Target, a SiaC family regulatory phosphoprotein domain-containing protein from a Bacteroidales bacterium: MEPLVFEATSHLPEIVFNPDGRLKMEGRCIPEDVFKLFNPMIEYVRELHAANVTFDVNLEYFNTATSKKLMELFKTIDANNKVGSILINWHFEEGDEDSIDMAEIYEESLLRSEFRYHEYAEA

Starting binder, a 93-residue minibinder: MIELKFRGRRIVIVLREREGEVDIEYMLFITSRGRLYYVFNMEVGGKFDFYFHRIDIDPKGLSEEELKKILKKLREEFDEEVEEFLRKLEERR

The two are predicted to dock like this:
């Protein structure tokens, strides 16, 4: 199983998904085609076999379509019985109440995924 | 059936229903910062859809019974989104 890697653009995040369970999504997420971006990630995590998943999510901005697909991605990881533990590291800018509210909604909608919240300073 | 869950300052009220083969979960969610959201999702055959709406009501001081009434009202208010999902599933046939 090879790593899944997408380079960041001004509208798309950097994606690094490793077969050992280390996952990262970082940047801005305003895709023209949300399915084209998310479908490869969802398929990757559906087939993932790892003792521990650690998913670092640091999205400066994302639209409503992204927020729905991100829920699907999280649920796919949460339901994968080939994965032992699941930790979502949610990174957010100080004062961004909408971001942390959204992360809390995700966490309470999942069965066994643990969230940790990492505040960083305003630029 | 309506369940109430607490996690620290978070409060989640969940109503679960089944429409044909579709499982529907309606949630009224108060975040740790005290902001109120109406959330619902629908699942059938491993497929799902997910909706959320910020609700401009201050939940501070509302009783469990008042929150349950709000959930039921919102369920009726947003019934068209659920009906549209069900309609699209039938059109796949």
């Amino acid at each position: 199983m090879e790593p899944l890697v997408f380079e960041a653009t001004s509208h798309l995040p950097e994606i690094v998904f490793n077969p050992d369970g280390r996952l990262k999504m970082e940047g801005r997420c305003i895709p023209e085609d949300v399915f084209k971006l998310f479908n490869p990630m969802i398929e990757y995590v559906r087939e993932l076999h790892a003792a521990n998943v650690t998913f670092d999510v640091n999205l400066e901005y994302f639209n409503t379509a992204t927020s729905k697909k991100l829920m699907e991605l999280f649920k796919t990881i949460d339901a994968n019985n080939k994965v032992g533990s699941i930790l979502i590291n949610w990174h957010f800018e100080e004062g961004d109440e909408d971001s942390i509210d959204m992360a809390e909604i995700y966490e309470e909608s999942l069965l066994r995924s643990e969230f940790r919240y990492h505040e960083y300073a305003e630029a | 059936m309506i369940e109430l869950k607490f996690r620290g300052r978070r409060i989640v009220i969940v109503l679960r229903e089944r429409e044909g083969e579709v499982d529907i979960e309606y949630m009224l969610f108060i975040t740790s910062r005290g902001r109120l959201y109406y959330v619902f999702n629908m699942e059938v055959g491993g497929k799902f859809d997910f909706y959320f709406h910020r609700i401009d009501i201050d939940p501070k001081g509302l009783s469990e019974e008042e929150l349950k009434k709000i959930l039921k009202k919102l369920r009726e208010e947003f019934d068209e989104e659920v009906e549209e999902f069900l309609r699209k599933l039938e059109e796949r046939r």

The site is mostly helical. It offers an acidic stretch (E97, D98, D101, E104, E107, E108), a hydrophobic patch (M71, M102, I105, Y106) and a polar edge (S67, K68, E72, K75). The binder covers it with a five-stranded sheet, turning arginines toward the acids and phenylalanines toward the patch. Below, residues numbered 54 or lower are the binder's, and those from 67 upward are the target's.

None of these binders has been made or assayed, so every structure and outcome is a prediction.

## Design 1: positions 10 and 37

What happens to the starting binder with R to N at position 10 and Y to R at position 37? Predicted binding is greatly reduced. R10 forms salt bridges with E104, E107 and E108 and hydrogen-bonds to Y117, whereas the short, neutral N10 only hydrogen-bonds to E104. R37 pairs with D98 and D101, but R33 loses E97 and R35 loses D98, so the new arginine may largely compete with its neighbours.

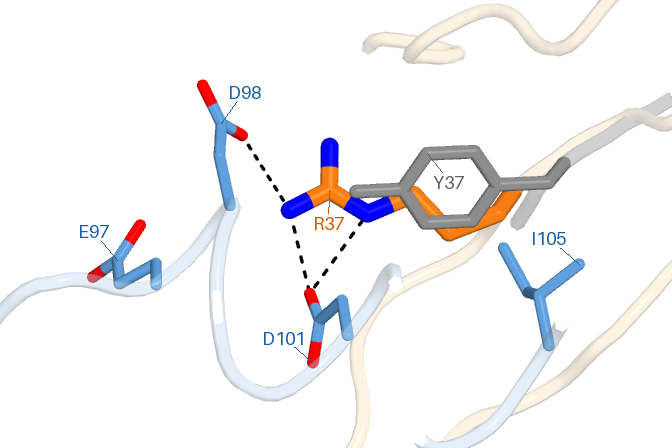
Y to R at position 37 beside E97, D98, D101 and I105, with the old side chain gray, the new one orange and target residues blue. The close-ups each come from a single predicted structure, whose polar contacts are dashed; only those that persist from model to model count as bonds in the text.

## Design 2: positions 10, 12, 32 and 35

Suppose we swap R to H at position 10, V to R at 12, S to Y at 32 and R to Y at 35? This is a far poorer predicted binder, with no reliable placement on the target. R10 and R35 both paired with acids, V12 lay against E108, and S32 hydrogen-bonded to E104. Losing positive charge is a plausible cause, though there are no new contacts to inspect.

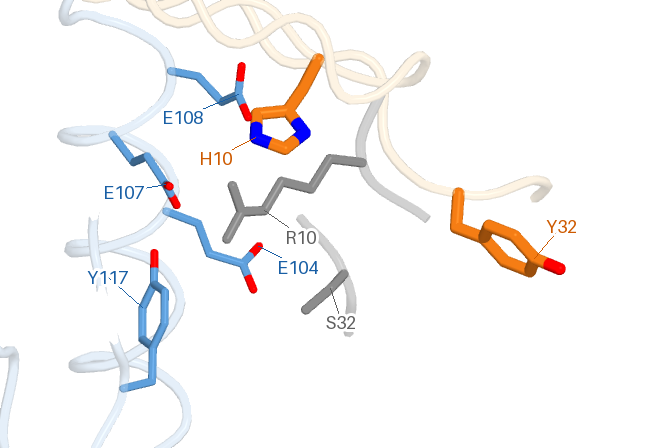
R to H at position 10 and S to Y at 32, laid onto the earlier design's pose near E104, E107, E108 and Y117.

## Design 3: positions 27, 33, 48 and 50

How about M to L at position 27, R to H at 33, F to E at 48 and F to Y at 50? The modelled interface deteriorates. H33 still touches E97 but lacks the salt bridge, and L27 has no lasting contact. E48 trades packing on M71, E72 and K75 for a salt bridge with K75, while Y50 shifts from M102 and I105 toward the polar edge. No one swap can be blamed.

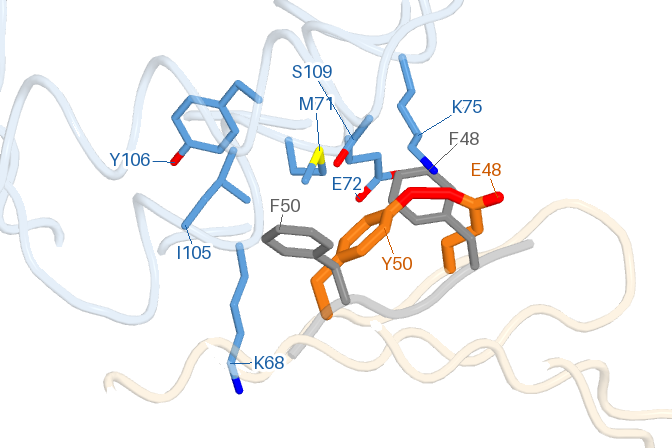
F to Y at position 50 and F to E at 48, near M71, E72, K75 and I105.

## Design 4: positions 5 and 52

What follows from K to R at position 5 and F to V at position 52? Predicted binding is improved, and this becomes the running best, with both swaps carried forward. K5 had no regular partner, but R5 hydrogen-bonds to the backbone of E108. V52 leaves S67 and sits against M102 and I105, where a compact hydrophobic group may fit more easily than a ring. Either swap could account for the gain.

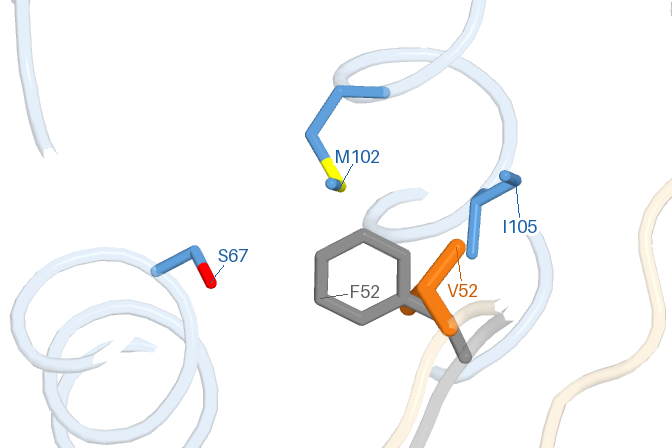
F to V at position 52, with S67, M102 and I105.

## Design 5: positions 48 and 50

Now what of F to T at position 48 and F to M at position 50? Predicted binding is essentially unchanged, so design 4 stays the running best. T48 keeps only K75 of the ring's partners, while flexible M50 adds M102 to the existing contacts with M71 and Y106. Neither ring appears essential.

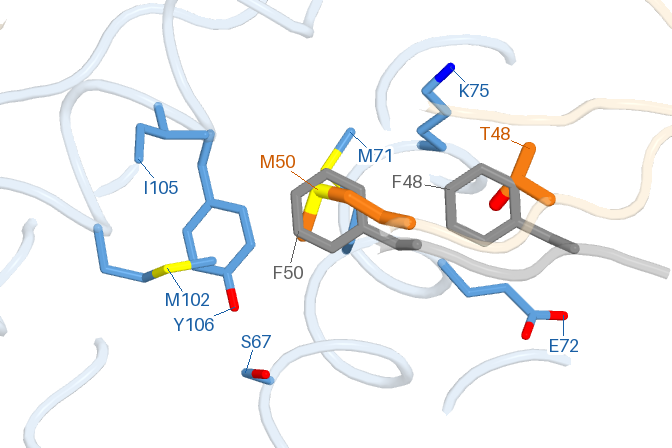
F to M at position 50 and F to T at 48, near M71, K75, M102 and Y106.

## Design 6: positions 32 and 52

What do S to T at position 32 and V to K at position 52 do? They are predicted to weaken binding. T32 preserves the hydrogen bonding to E104, and K52 still touches M102 and I105, so the contacts alone do not explain it. Placing a charged amine on a hydrophobic patch is a likely cost.

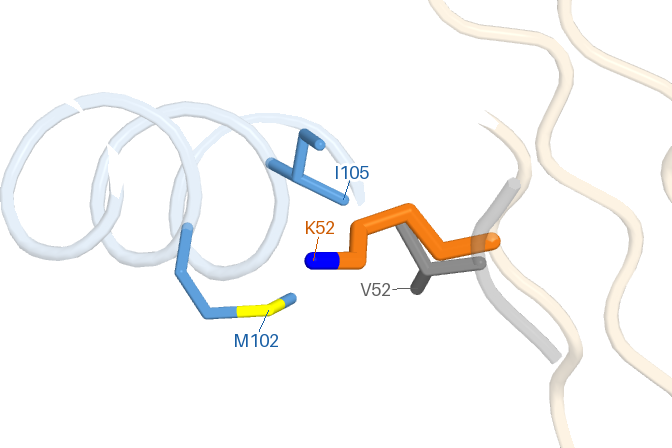
V to K at position 52, against M102 and I105.

## Design 7: positions 29 and 48

And F to H at position 29 with F to D at position 48? The modelled interface holds about level. H29 rests on I105 and E108 as F29 did. D48 gives up the ring's packing and lies near the like-charged E72, and R10 loses Y117, but N41 gains a hydrogen bond to K75, perhaps offsetting this.

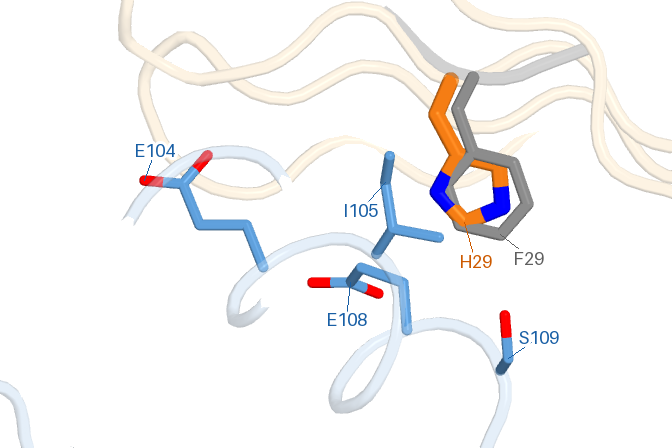
F to H at position 29, near E104, I105, E108 and S109.

## Design 8: positions 35 and 49

Where do R to D at position 35 and D to S at position 49 take us? To a poorer predicted binder. R35 formed salt bridges with E97, D98 and D101, whereas D35 sets a negative charge beside D101, where repulsion is expected. S49 also drops the salt bridge to K68. R54 picks up D98, apparently without compensating.

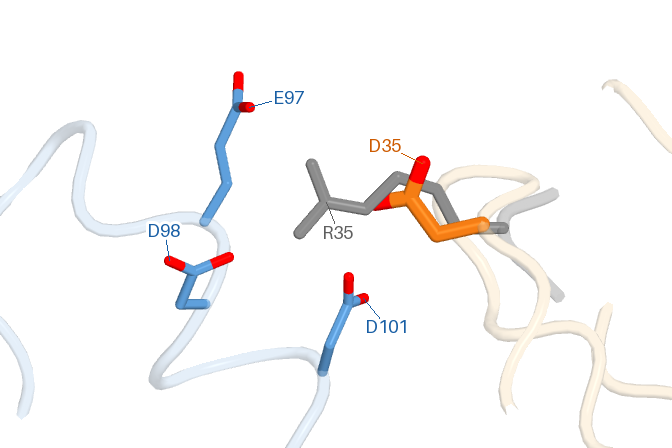
R to D at position 35, facing E97, D98 and D101.

## Design 9: positions 27, 29, 49 and 50

What if we swap M to Q at position 27, F to I at 29, D to T at 49 and F to Y at 50? Predicted binding stays about the same. I29 and Y50 keep their predecessors' partners, Q27 hydrogen-bonds to the E108 backbone, and R5 gains a salt bridge with E108. The K68 salt bridge goes again, this time with no net penalty, which points toward position 35 as design 8's problem.

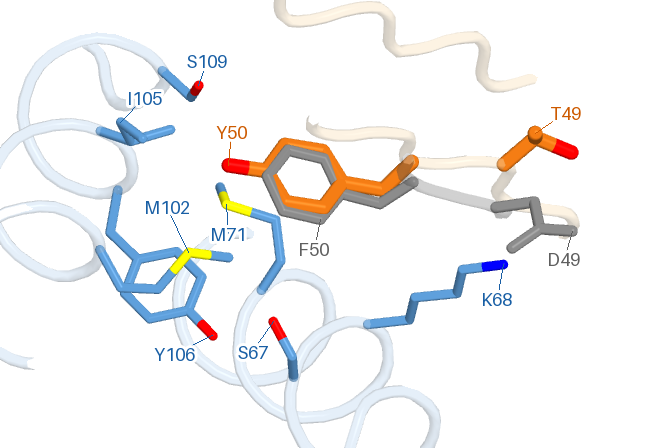
F to Y at position 50 and D to T at 49, near K68, M71 and Y106.

## Design 10: positions 29, 31, 48 and 50

How does the binder fare with F to Y at position 29, T to H at 31, F to Q at 48 and F to Y at 50? Predicted binding is sharply reduced, and no dependable pose emerges. T31 had hydrogen-bonded to D101, and F29 lay on I105 and E108. Earlier designs tolerate Y50 and the loss of F48, so suspicion falls on the bulkier Y29 and H31.

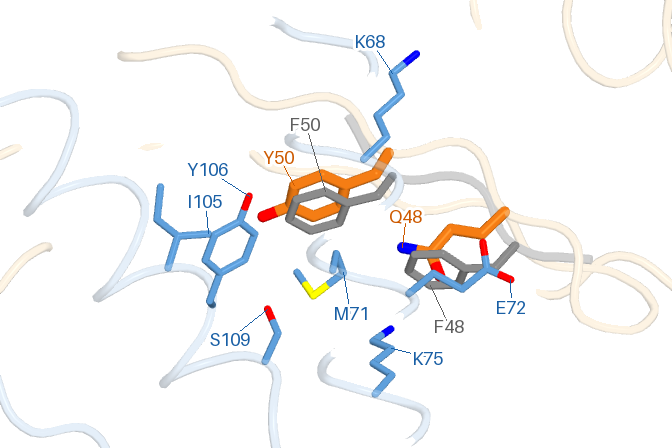
F to Y at position 50 and F to Q at 48, near M71, E72, K75 and Y106.

## Design 11: positions 32, 35, 39 and 48

What comes of S to R at position 32, R to N at 35, V to F at 39 and F to D at 48? The modelled interface deteriorates severely. R32 gains salt bridges with E104 and E107, F39 reaches M71 as well as I105, and D48 pairs with K75. But N35 offers just a hydrogen bond to D101, R5 loses the E108 backbone, and R7 loses its salt bridge with E107. The new contacts seem not to repay those losses.

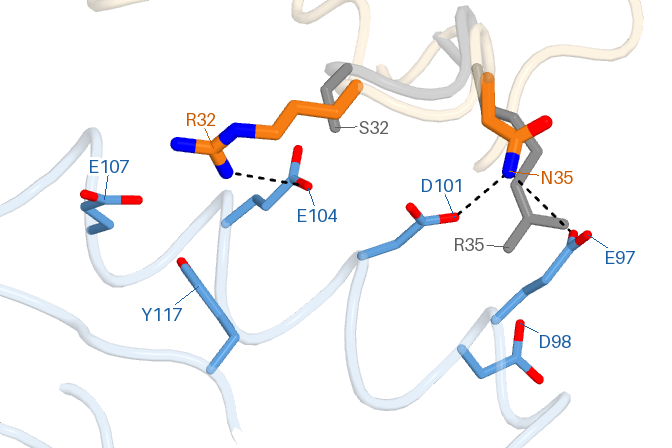
R to N at position 35 and S to R at 32, near E97, D98, D101, E104 and E107.

## Design 12: positions 35 and 37

What about R to D at position 35 together with Y to N at position 37? The pair is predicted to weaken binding greatly. D35 faces the like charges of E97 and D101. N37 still touches I105 but loses the tyrosine's hydrogen bond and packing with D101. R54 reaches D98 and D101, yet the acidic cluster has lost important-looking partners.

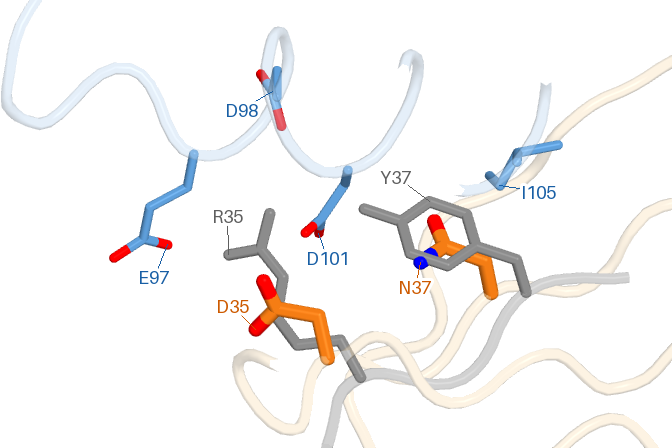
R to D at position 35 and Y to N at 37, with E97, D98, D101 and I105.

## Design 13: positions 5, 29, 33 and 51

Suppose the swaps are R to M at position 5, F to L at 29, R to F at 33 and Y to F at 51? Predicted binding is about unchanged. L29 retains I105 and E108, and F33 lies on E97 and I100 as R33 did. M5 loses the E108 backbone and F51 leaves K68, while M27 gains packing on E108. The arginines at 5 and 33 therefore look dispensable here.

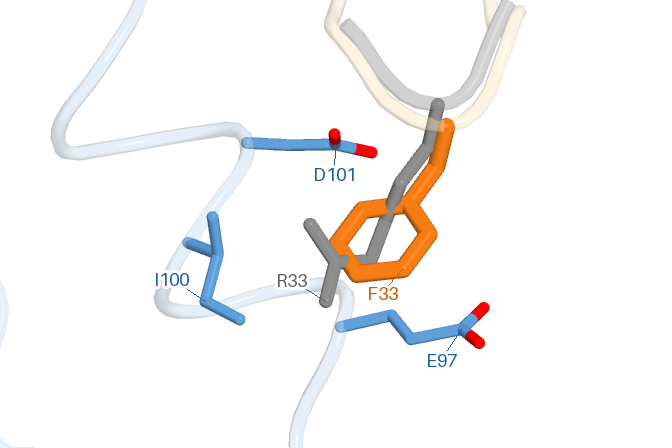
R to F at position 33, near E97, I100 and D101.

## Design 14: positions 29 and 52

What do we get from F to Y at position 29 and V to P at position 52? A much poorer predicted binder. Y29 adds contact with E104, P52 keeps M102 but loses I105, and R5 and R7 let go of the E108 backbone and E107 respectively. Proline lacks a backbone NH and may distort the strand, and the tyrosine hydroxyl may crowd the acids.

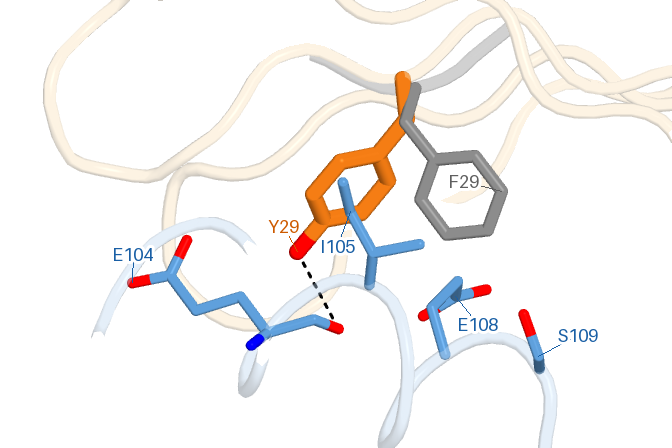
F to Y at position 29, beside E104, I105, E108 and S109.

## Design 15: positions 35 and 52

And with R to E at position 35 and V to E at position 52? Predicted binding falls steeply. E35 only grazes D101, with all of the arginine's salt bridges gone. E52 touches M102 but no longer I105. One acid now faces an acidic cluster and the other a hydrophobic patch, so both probably contribute.

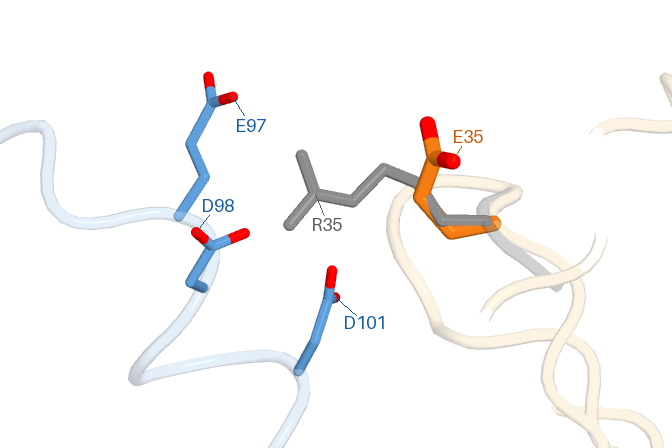
R to E at position 35, opposite E97, D98 and D101.

## Design 16: positions 29, 33, 48 and 50

What results from F to L at position 29, R to S at 33, F to T at 48 and F to M at 50? The modelled interface improves, and all four swaps enter the running best. L29 keeps I105 and E108, M50 adds M102, and T48 merely brushes E72 and K75. S33 exchanges packing on E97 and I100 for a hydrogen bond to D101. R5 gains a salt bridge with E108, though R7 loses E107. The other three swaps appeared in designs that made no difference, so S33 may be the useful addition, but it is never tried alone.

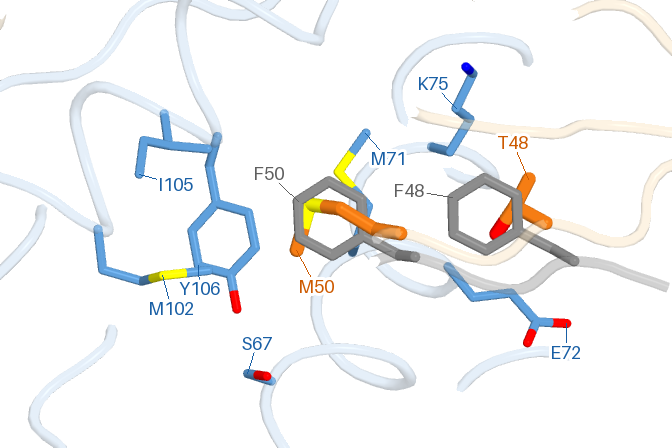
F to M at position 50 and F to T at 48, near M71, E72, K75, M102 and Y106.

## What the target wants

Design 16 is the best overall, a far better predicted binder than the start, with a confidently modelled interface. It carries R5, L29, S33, T48, M50 and V52.

Its sequence: MIELRFRGRRIVIVLREREGEVDIEYMLLITSSGRLYYVFNMEVGGKTDMYVHRIDIDPKGLSEEELKKILKKLREEFDEEVEEFLRKLEERR

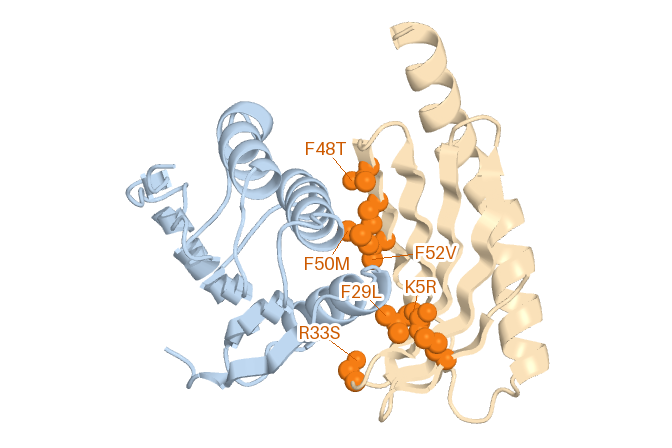
The final complex, with the target pale blue, the binder pale orange and side chains that differ from the start as orange spheres.

The predictions favor long, positive side chains facing the acids: R10 for E104, E107 and E108, and R35 for E97, D98 and D101. Every design replacing either fares worse, though always alongside other swaps. R5 and R7 add support at E108. Between the arginines, the favored residues carry hydroxyls: T31, S33 and Y37 hydrogen-bond to D101, and S32 to E104.

On the hydrophobic patch, the predictions favor moderate-sized nonpolar side chains, with L29, V39 and V52 on I105, and M50 on M71, M102 and Y106. Position 48 accepts small polar residues, and position 49 can do without its salt bridge.

They argue against acids at position 35, charge or proline at 52, replacing Y37 and, more tentatively, tyrosine at 29. Extra salt bridges do not rescue the designs that give up R10 or R35.